The target was a peptidylprolyl isomerase, and the binder was a nanobody. Both are numbered sequentially along the chains shown.

Target sequence: MKLTYILLICAFVAASAASDPKVKIGIKKRVENCTRKAKGGDLVHVHYRGALQDGTEFDSSYSRGTPFSFTLGARQVIKGWDQGILGMCEGEQRKLTIPPELGYGASGAGGGKIPPNAVLVFDTELVKIEPRSGSEEL

Starting nanobody, the first baseline: QVQLQESGGGLVQPGGSLRLSCAASGSDFRGKYLGWYRQVPGKERELVATILTNGDTIFADSARGRFTISRGNAKNTVYLQMNNLKPEDTAVYYCWSEIPLMSSDETWGQGTQVTVSS

Predicted starting complex, target first:
Amino acid sequence: MKLTYILLICAFVAASAASDPKVKIGIKKRVENCTRKAKGGDLVHVHYRGALQDGTEFDSSYSRGTPFSFTLGARQVIKGWDQGILGMCEGEQRKLTIPPELGYGASGAGGGKIPPNAVLVFDTELVKIEPRSGSEEL
Amino acid sequence: QVQLQESGGGLVQPGGSLRLSCAASGSDFRGKYLGWYRQVPGKERELVATILTNGDTIFADSARGRFTISRGNAKNTVYLQMNNLKPEDTAVYYCWSEIPLMSSDETWGQGTQVTVSS
């Protein structure tokens, strides 16, 4: 009785400490002589492949042959991308595992392709950074 | 700015066919999910069909087996072929596009009326 109660309390504490939703970032290819890291306000050009957690692809820039462009940190893309692309060097490749709170949430997307509460997996390659007007990076 | 223009709507008898077309200006369809929604006045828009960037398609149950969707990417056009039309298919049909990554980049056409009546 008392031992079982103690185990339940420990389990509650462990569970309570376990999860704030965050993008999981894996570095696939590093860049040694990084002259500029992507930062808020930059126009970035990214190649990507997006899949559900089971590996089902829902989108790819590689099939189009052109990178996808957006202003970083401007809420133009899902939250997980604004967080996961930040700090990338030109030529860097990352794997982003994005929980639904930082993706499409309970609503899903894509005319039914992306179900509610989907975890998203992206392979990303930062092709080019166009810095903010009037900003310089040394 | 992407602009979408539908055409091909009209009046048709039950059992007839229509082909809806949607043309884009100012944008390349090659990076986008494309589709058709429809709306009966006083109701929410409902999905009819989606065609994905890889060519895979999604259909609402009401459309499956009767409708087909296709891309004309070289012409920046998407088509909805509607066969065996029924009175319950009467609605305004909207062309729709979305970049899957972008949280607010849905684009809608003006709509085209389809009326199925004898």

The structures and binding effects described here were all computed, not measured.

The first candidate carried N54L, a change in CDR2. It is expected to enhance affinity greatly, and it became the baseline. With N54, the model had found no credible placement for the nanobody on the target. With L54, it settled on one in which the leucine lay against target residues E57, F58, D59 and S60. A plausible reason is that leucine offers a greasy surface to F58, which polar asparagine does not.

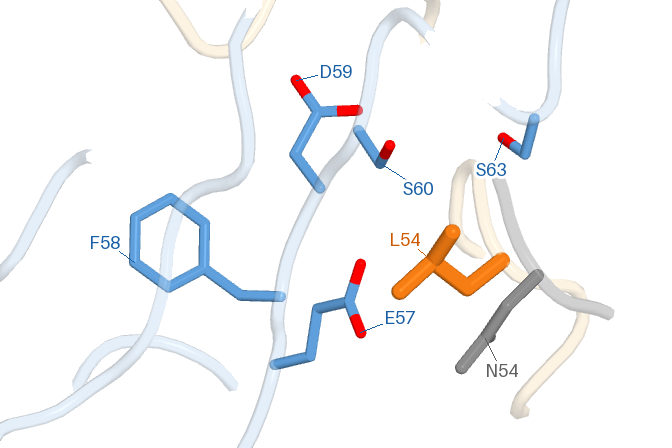
Close-up of N54L, with the old side chain in gray, the new one in orange and target residues E57, F58, D59, S60 and S63 in blue. The close-ups each come from a single predicted structure, whose polar contacts are dashed; the text follows the consensus of the predictions, so the two can differ.

The next candidate combined two CDR3 changes, L101T/S103R. Predicted affinity decreased greatly, and the baseline stayed as it was. In the baseline, L101 sat among target residues Y48, F68, W81 and F122 and shared a backbone-to-backbone hydrogen bond with I78, while S103 made a similar bond with Q76. The double change left no reliable pose. Threonine is smaller and more polar than leucine, which probably suits this greasy pocket poorly, but the pair does not show how much each change contributed.

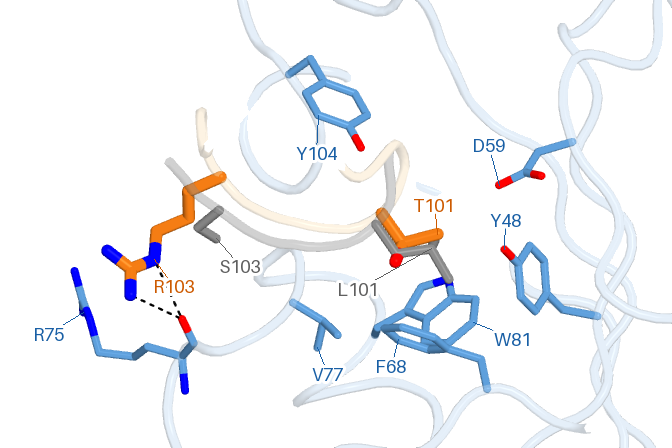
Close-up of L101T/S103R, showing target residues Y48, D59, F68, R75, V77, W81 and Y104.

I58D, in CDR2, was tried next. It is expected to reduce affinity greatly, so it was not kept. I58 had rested against target K113, and with D58 the modelled interface was lost. An acid near a lysine might look attractive on charge alone. Here, though, the loss of isoleucine's larger, nonpolar side chain may have mattered more.

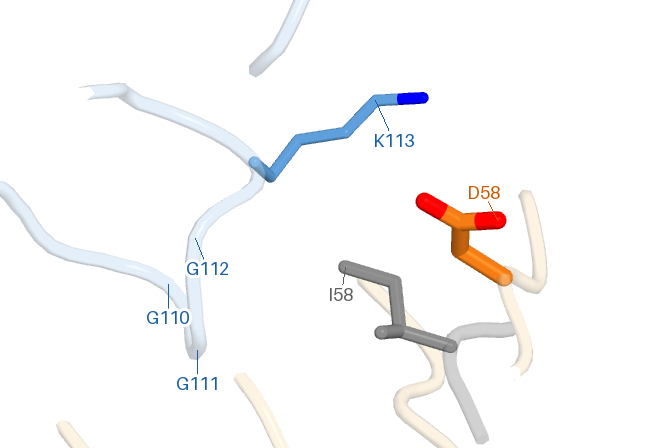
Close-up of I58D, showing target residues G110, G111, G112 and K113.

Another candidate paired L54T with I58D, both in CDR2. Predicted affinity again fell greatly, and the baseline was unchanged. L54's contacts with target E57, F58, D59 and S60 and I58's contact with K113 all disappeared along with the pose. Since I58D had already failed alone, this result says little about threonine at position 54.

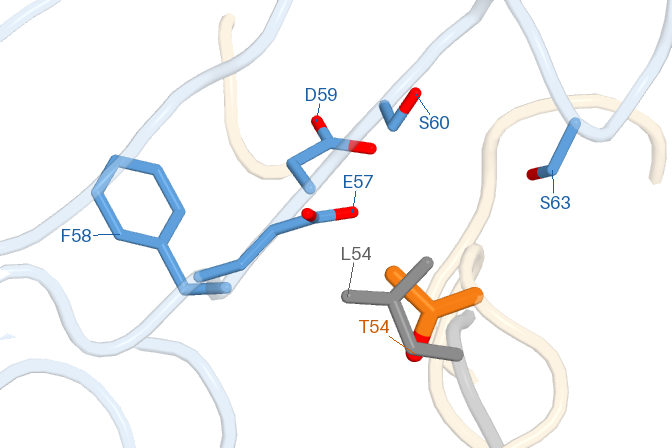
Close-up of L54T from the L54T/I58D candidate, showing target residues E57, F58, D59, S60 and S63.

E98W placed a large aromatic side chain in CDR3. Against this baseline, it is expected to reduce affinity greatly, and it was set aside. E98 had made only slight contact with target A109 and G110, so little was lost there directly. Even so, the tryptophan version had no dependable pose. The contacts do not explain why.

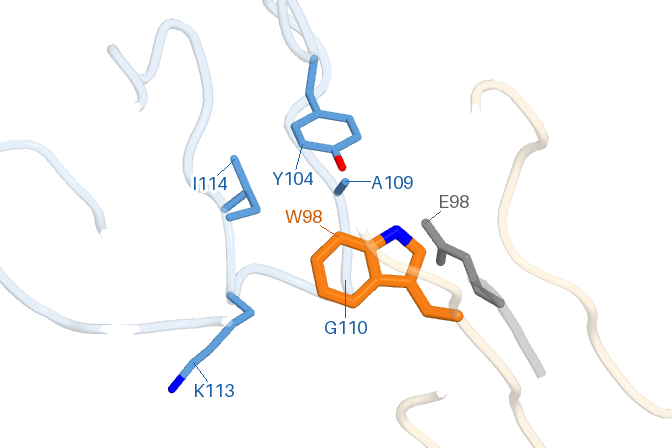
Close-up of E98W, showing target residues Y104, A109, G110, K113 and I114.

T53A, in CDR2, removed a hydroxyl group. A large decrease in affinity is predicted, and T53 was retained. The threonine had both touched target D59 and formed a hydrogen bond with it, whereas the alanine version gave no trustworthy pose. Alanine's side chain cannot form hydrogen bonds, which likely accounts for at least part of the loss.

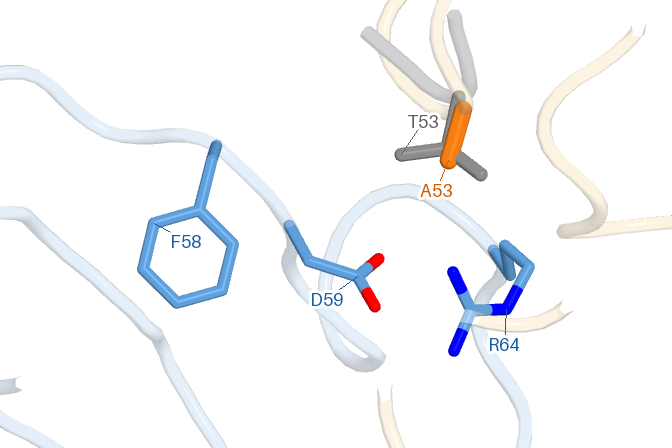
Close-up of T53A, showing target residues F58, D59 and R64.

Y33R in CDR1 was combined with L52T in CDR2. The pair is expected to reduce affinity greatly, and neither change was carried forward. Y33 had made a side-chain hydrogen bond to the backbone of target F58 and rested on G110, while L52 had covered G110 and K113. The nanobody then took up a different pose, with R33 against F68 and bonded to the backbone of S69, and T52 against Q76. Swapping an aromatic ring for a charged chain may have favored the shift, but the two effects cannot be separated.

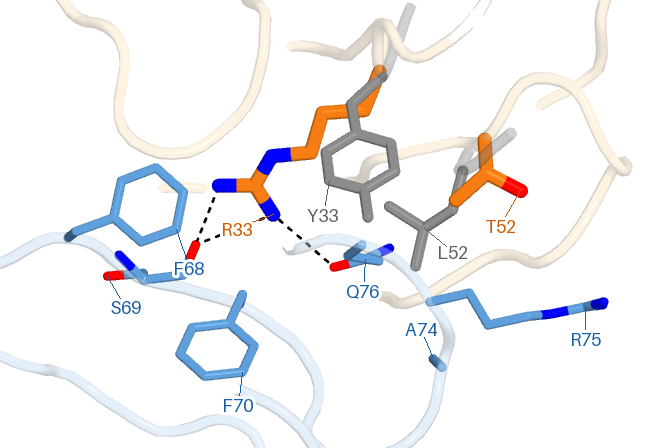
Close-up of Y33R/L52T, with the old binder laid onto the new pose, showing target residues F68, S69, F70, A74, R75 and Q76.

L101M exchanged one nonpolar CDR3 side chain for another. Even so, predicted affinity decreased greatly, and L101 remained. The leucine's contacts with target Y48, F68, W81 and F122, and its backbone bond with I78, were lost with the pose. Methionine is also greasy, so polarity cannot be the cause, and the contacts offer no clear explanation.

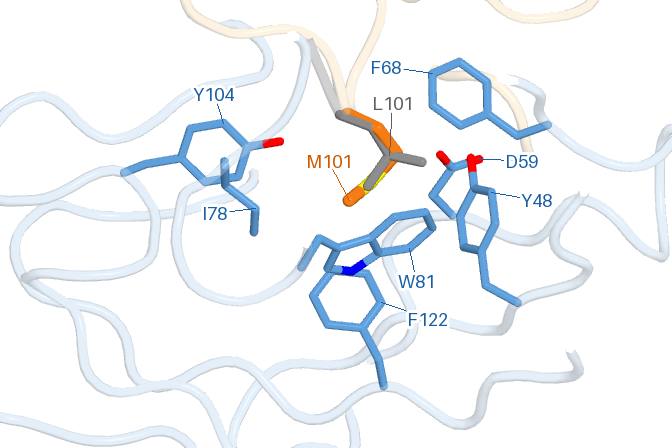
Close-up of L101M, showing target residues Y48, D59, F68, I78, W81, Y104 and F122.

G31E in CDR1 was then tried together with L52T in CDR2. Affinity is expected to be enhanced greatly, and both changes joined the baseline. G31 had only grazed target R64, while E31 lay firmly against it. T52 kept L52's contact with K113 but gave up G110, and Y33 gained contact with K113. The opposite charges of glutamate and arginine may have helped, though the credit cannot be divided between the two changes.

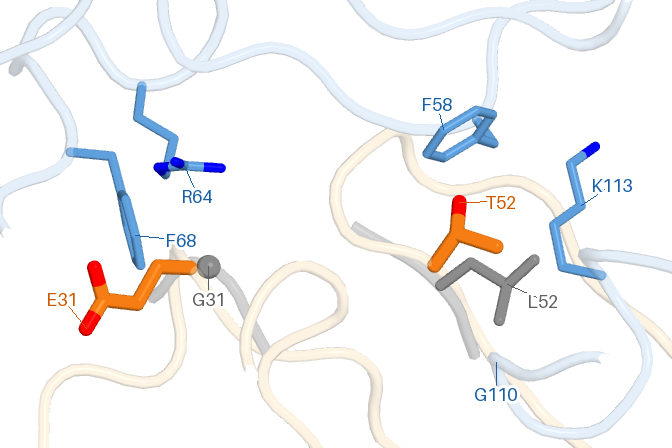
Close-up of G31E/L52T, showing target residues F58, R64, F68, G110 and K113.

E98W returned in CDR3, now on the updated baseline. This time it is expected to enhance affinity, and it was carried forward. E98 had formed a side-chain hydrogen bond to the backbone of target G110. W98 instead spread over Y104, A109 and G110. Some contacts were lost elsewhere: T53 with D59, L54 with S60 and I99 with F68. The broad aromatic surface probably made up for these losses, but the earlier failure shows that the benefit depended on the rest of the design.

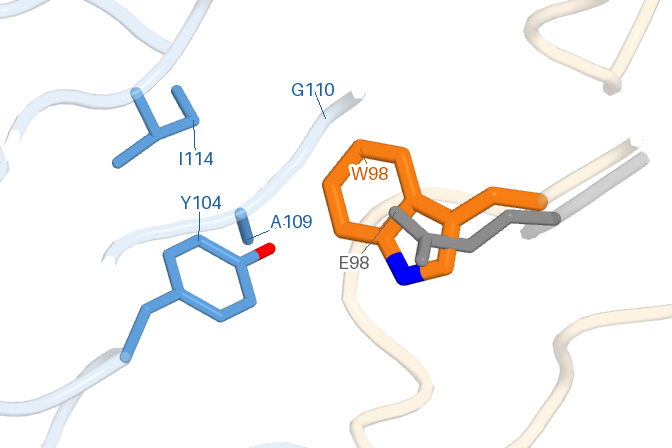
Close-up of E98W on the updated baseline, showing target residues Y104, A109, G110 and I114.

Y33F, in CDR1, removed only a hydroxyl group. Predicted affinity was essentially unchanged, and the baseline kept Y33. The tyrosine's hydrogen bond to the backbone of target F58 was lost, but F33 lay against F58 while still touching G110 and K113. The added nonpolar contact may have offset the missing bond.

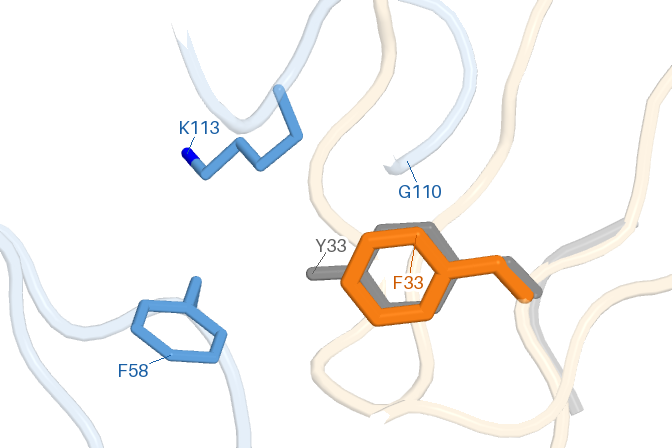
Close-up of Y33F, showing target residues F58, G110 and K113.

The same Y33F was next joined by S103V in CDR3. Little difference in affinity is expected, and neither change was adopted. F33 made the same contacts as before. S103 had barely met target Q76 and I78, whereas V103 rested on Q76 and V77 and shared a backbone-to-backbone hydrogen bond with Q76. T53 also regained its contact with D59. These additions brought no clear predicted gain.

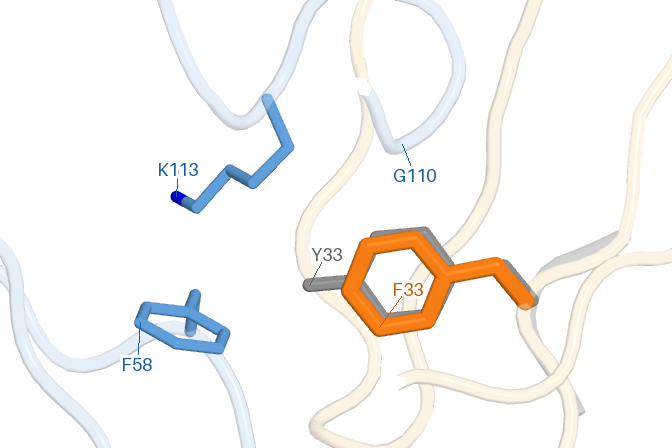
Close-up of Y33F from the Y33F/S103V candidate, showing target residues F58, G110 and K113.

D56F/I58Y put two aromatic residues into CDR2. Predicted affinity decreased greatly, and both original residues stayed. D56 had formed a salt bridge with target K113, and I58 had rested on the same lysine. F56 only skimmed E57 and K113, Y58 only skimmed G111 and G112, and T50 lost its hydrogen bond to the backbone of G111. An uncharged phenylalanine cannot replace the salt bridge, a likely contributor, although the share due to each change is unknown.

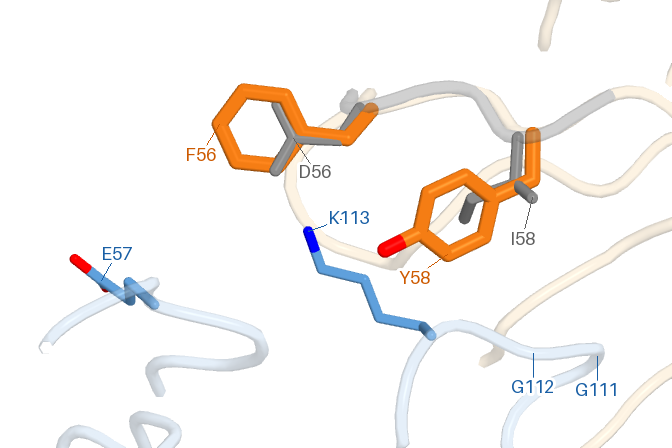
Close-up of D56F/I58Y, showing target residues E57, G111, G112 and K113.

S103V was also tested alone. Predicted affinity stayed about level, so S103 was kept. V103 again lay against target Q76 and V77 and gained the backbone bond with Q76, while L101 picked up contact with I78. Valine's nonpolar side chain suits contact with V77, yet the extra contacts were not matched by a better prediction.

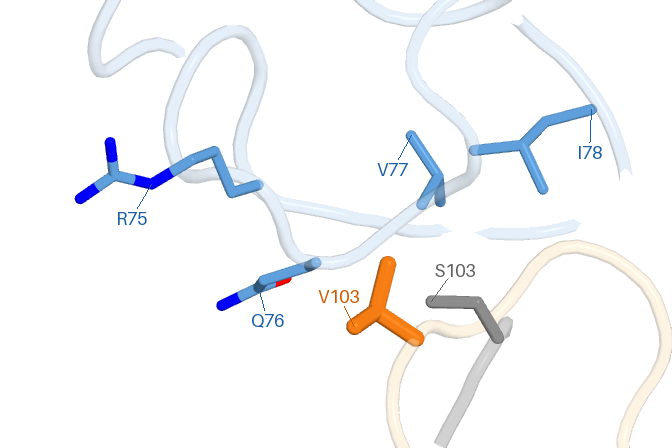
Close-up of S103V, showing target residues R75, Q76, V77 and I78.

L101P changed the CDR3 residue that sits in the greasy pocket. It is expected to leave affinity about the same, and the baseline was not updated. P101 kept its contacts with target Y48, F68 and W81 and the backbone bond with I78, but lost F122 and the bond from its own backbone to Y104. M102's backbone bonded to Y104 instead, and I99 gained contact with F68. These replacements may have balanced the losses.

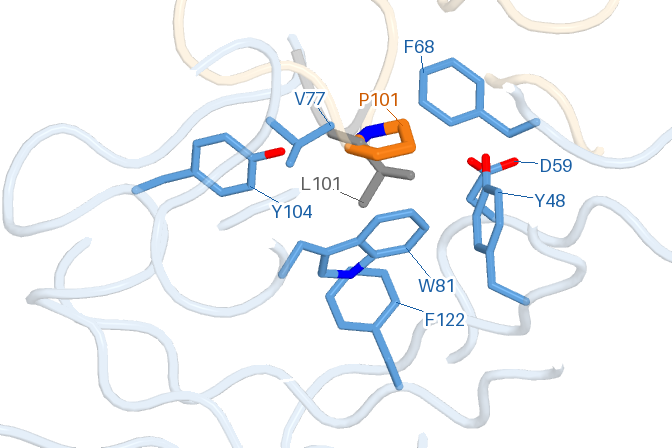
Close-up of L101P, showing target residues Y48, D59, F68, V77, W81, Y104 and F122.

L101F placed an aromatic ring at the same position. It is expected to reduce affinity, and L101 was retained. F101 kept every leucine contact, including both backbone hydrogen bonds, and added target V77 and I78. The contacts therefore give no reason for the decline.

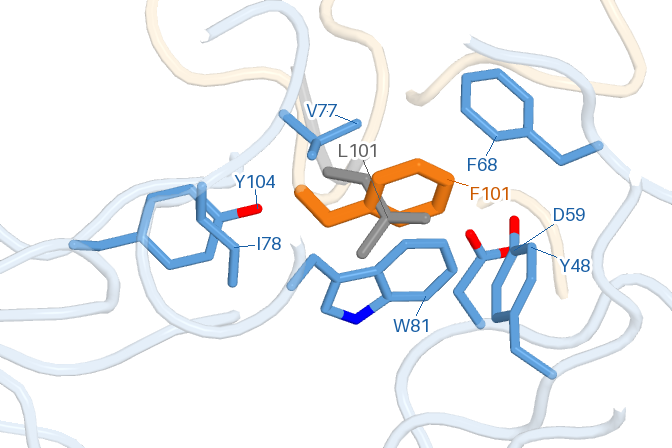
Close-up of L101F, showing target residues Y48, D59, F68, V77, I78, W81 and Y104.

T53A/P100A trimmed one residue in CDR2 and one in CDR3. A large decrease in affinity is predicted, and the baseline stood. A53 lost the hydrogen bond to target D59 and only brushed D59 and R64. A100 still touched D59, and its backbone gained a bond to Y104. The missing threonine hydroxyl is a plausible contributor, in line with the earlier T53A result, but P100A was never tested alone.

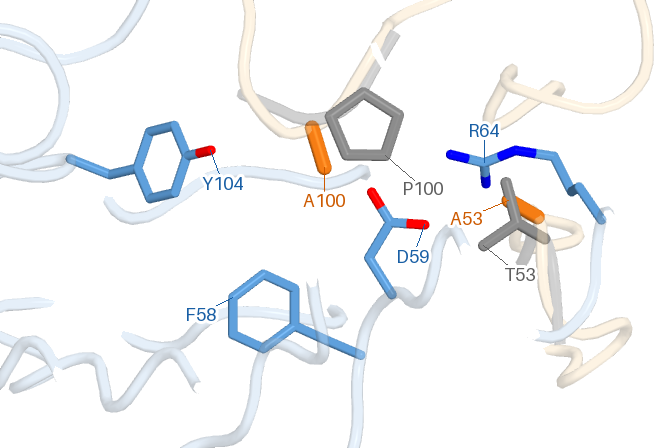
Close-up of T53A/P100A, showing target residues F58, D59, R64 and Y104.

The best design overall combined N54L, G31E, L52T and E98W, and its affinity is expected to be far higher than that of the starting nanobody: QVQLQESGGGLVQPGGSLRLSCAASGSDFREKYLGWYRQVPGKERELVATITTLGDTIFADSARGRFTISRGNAKNTVYLQMNNLKPEDTAVYYCWSWIPLMSSDETWGQGTQVTVSS

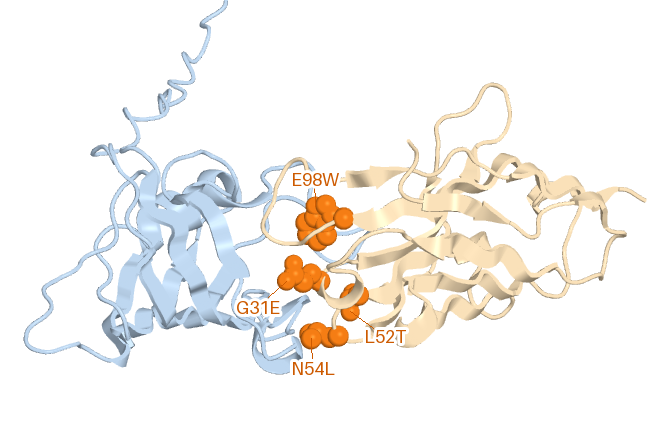
The whole final complex, with the target in pale blue, the binder in pale orange and the side chains that differ from the start shown as orange spheres.

The predictions favor a binder that meets this target's greasy pocket, its charged residues and its glycine-rich loop together. In CDR3, position 101 should fill the pocket formed by Y48, F68, W81 and F122. Leucine is the safest choice: proline came out about level, phenylalanine worse and methionine far worse, so greasiness alone is not enough. Nearby, W98 covers Y104, A109 and G110, but its value depends on the surrounding design. Position 103 tolerates serine or valine.

In CDR2, the predictions favor leucine at 54 beside F58, and threonine at 53 for its hydrogen bond to D59. They also favor keeping D56 and I58 against K113. Aspartate at 58 is best avoided, as is replacing D56 and I58 together with aromatics. In CDR1, position 33 wants an aromatic ring, and either tyrosine or phenylalanine serves. Glutamate at 31 suits R64, though it was tested only alongside L52T. That threonine appeared in both a failed pair and a successful one, so its own effect remains open.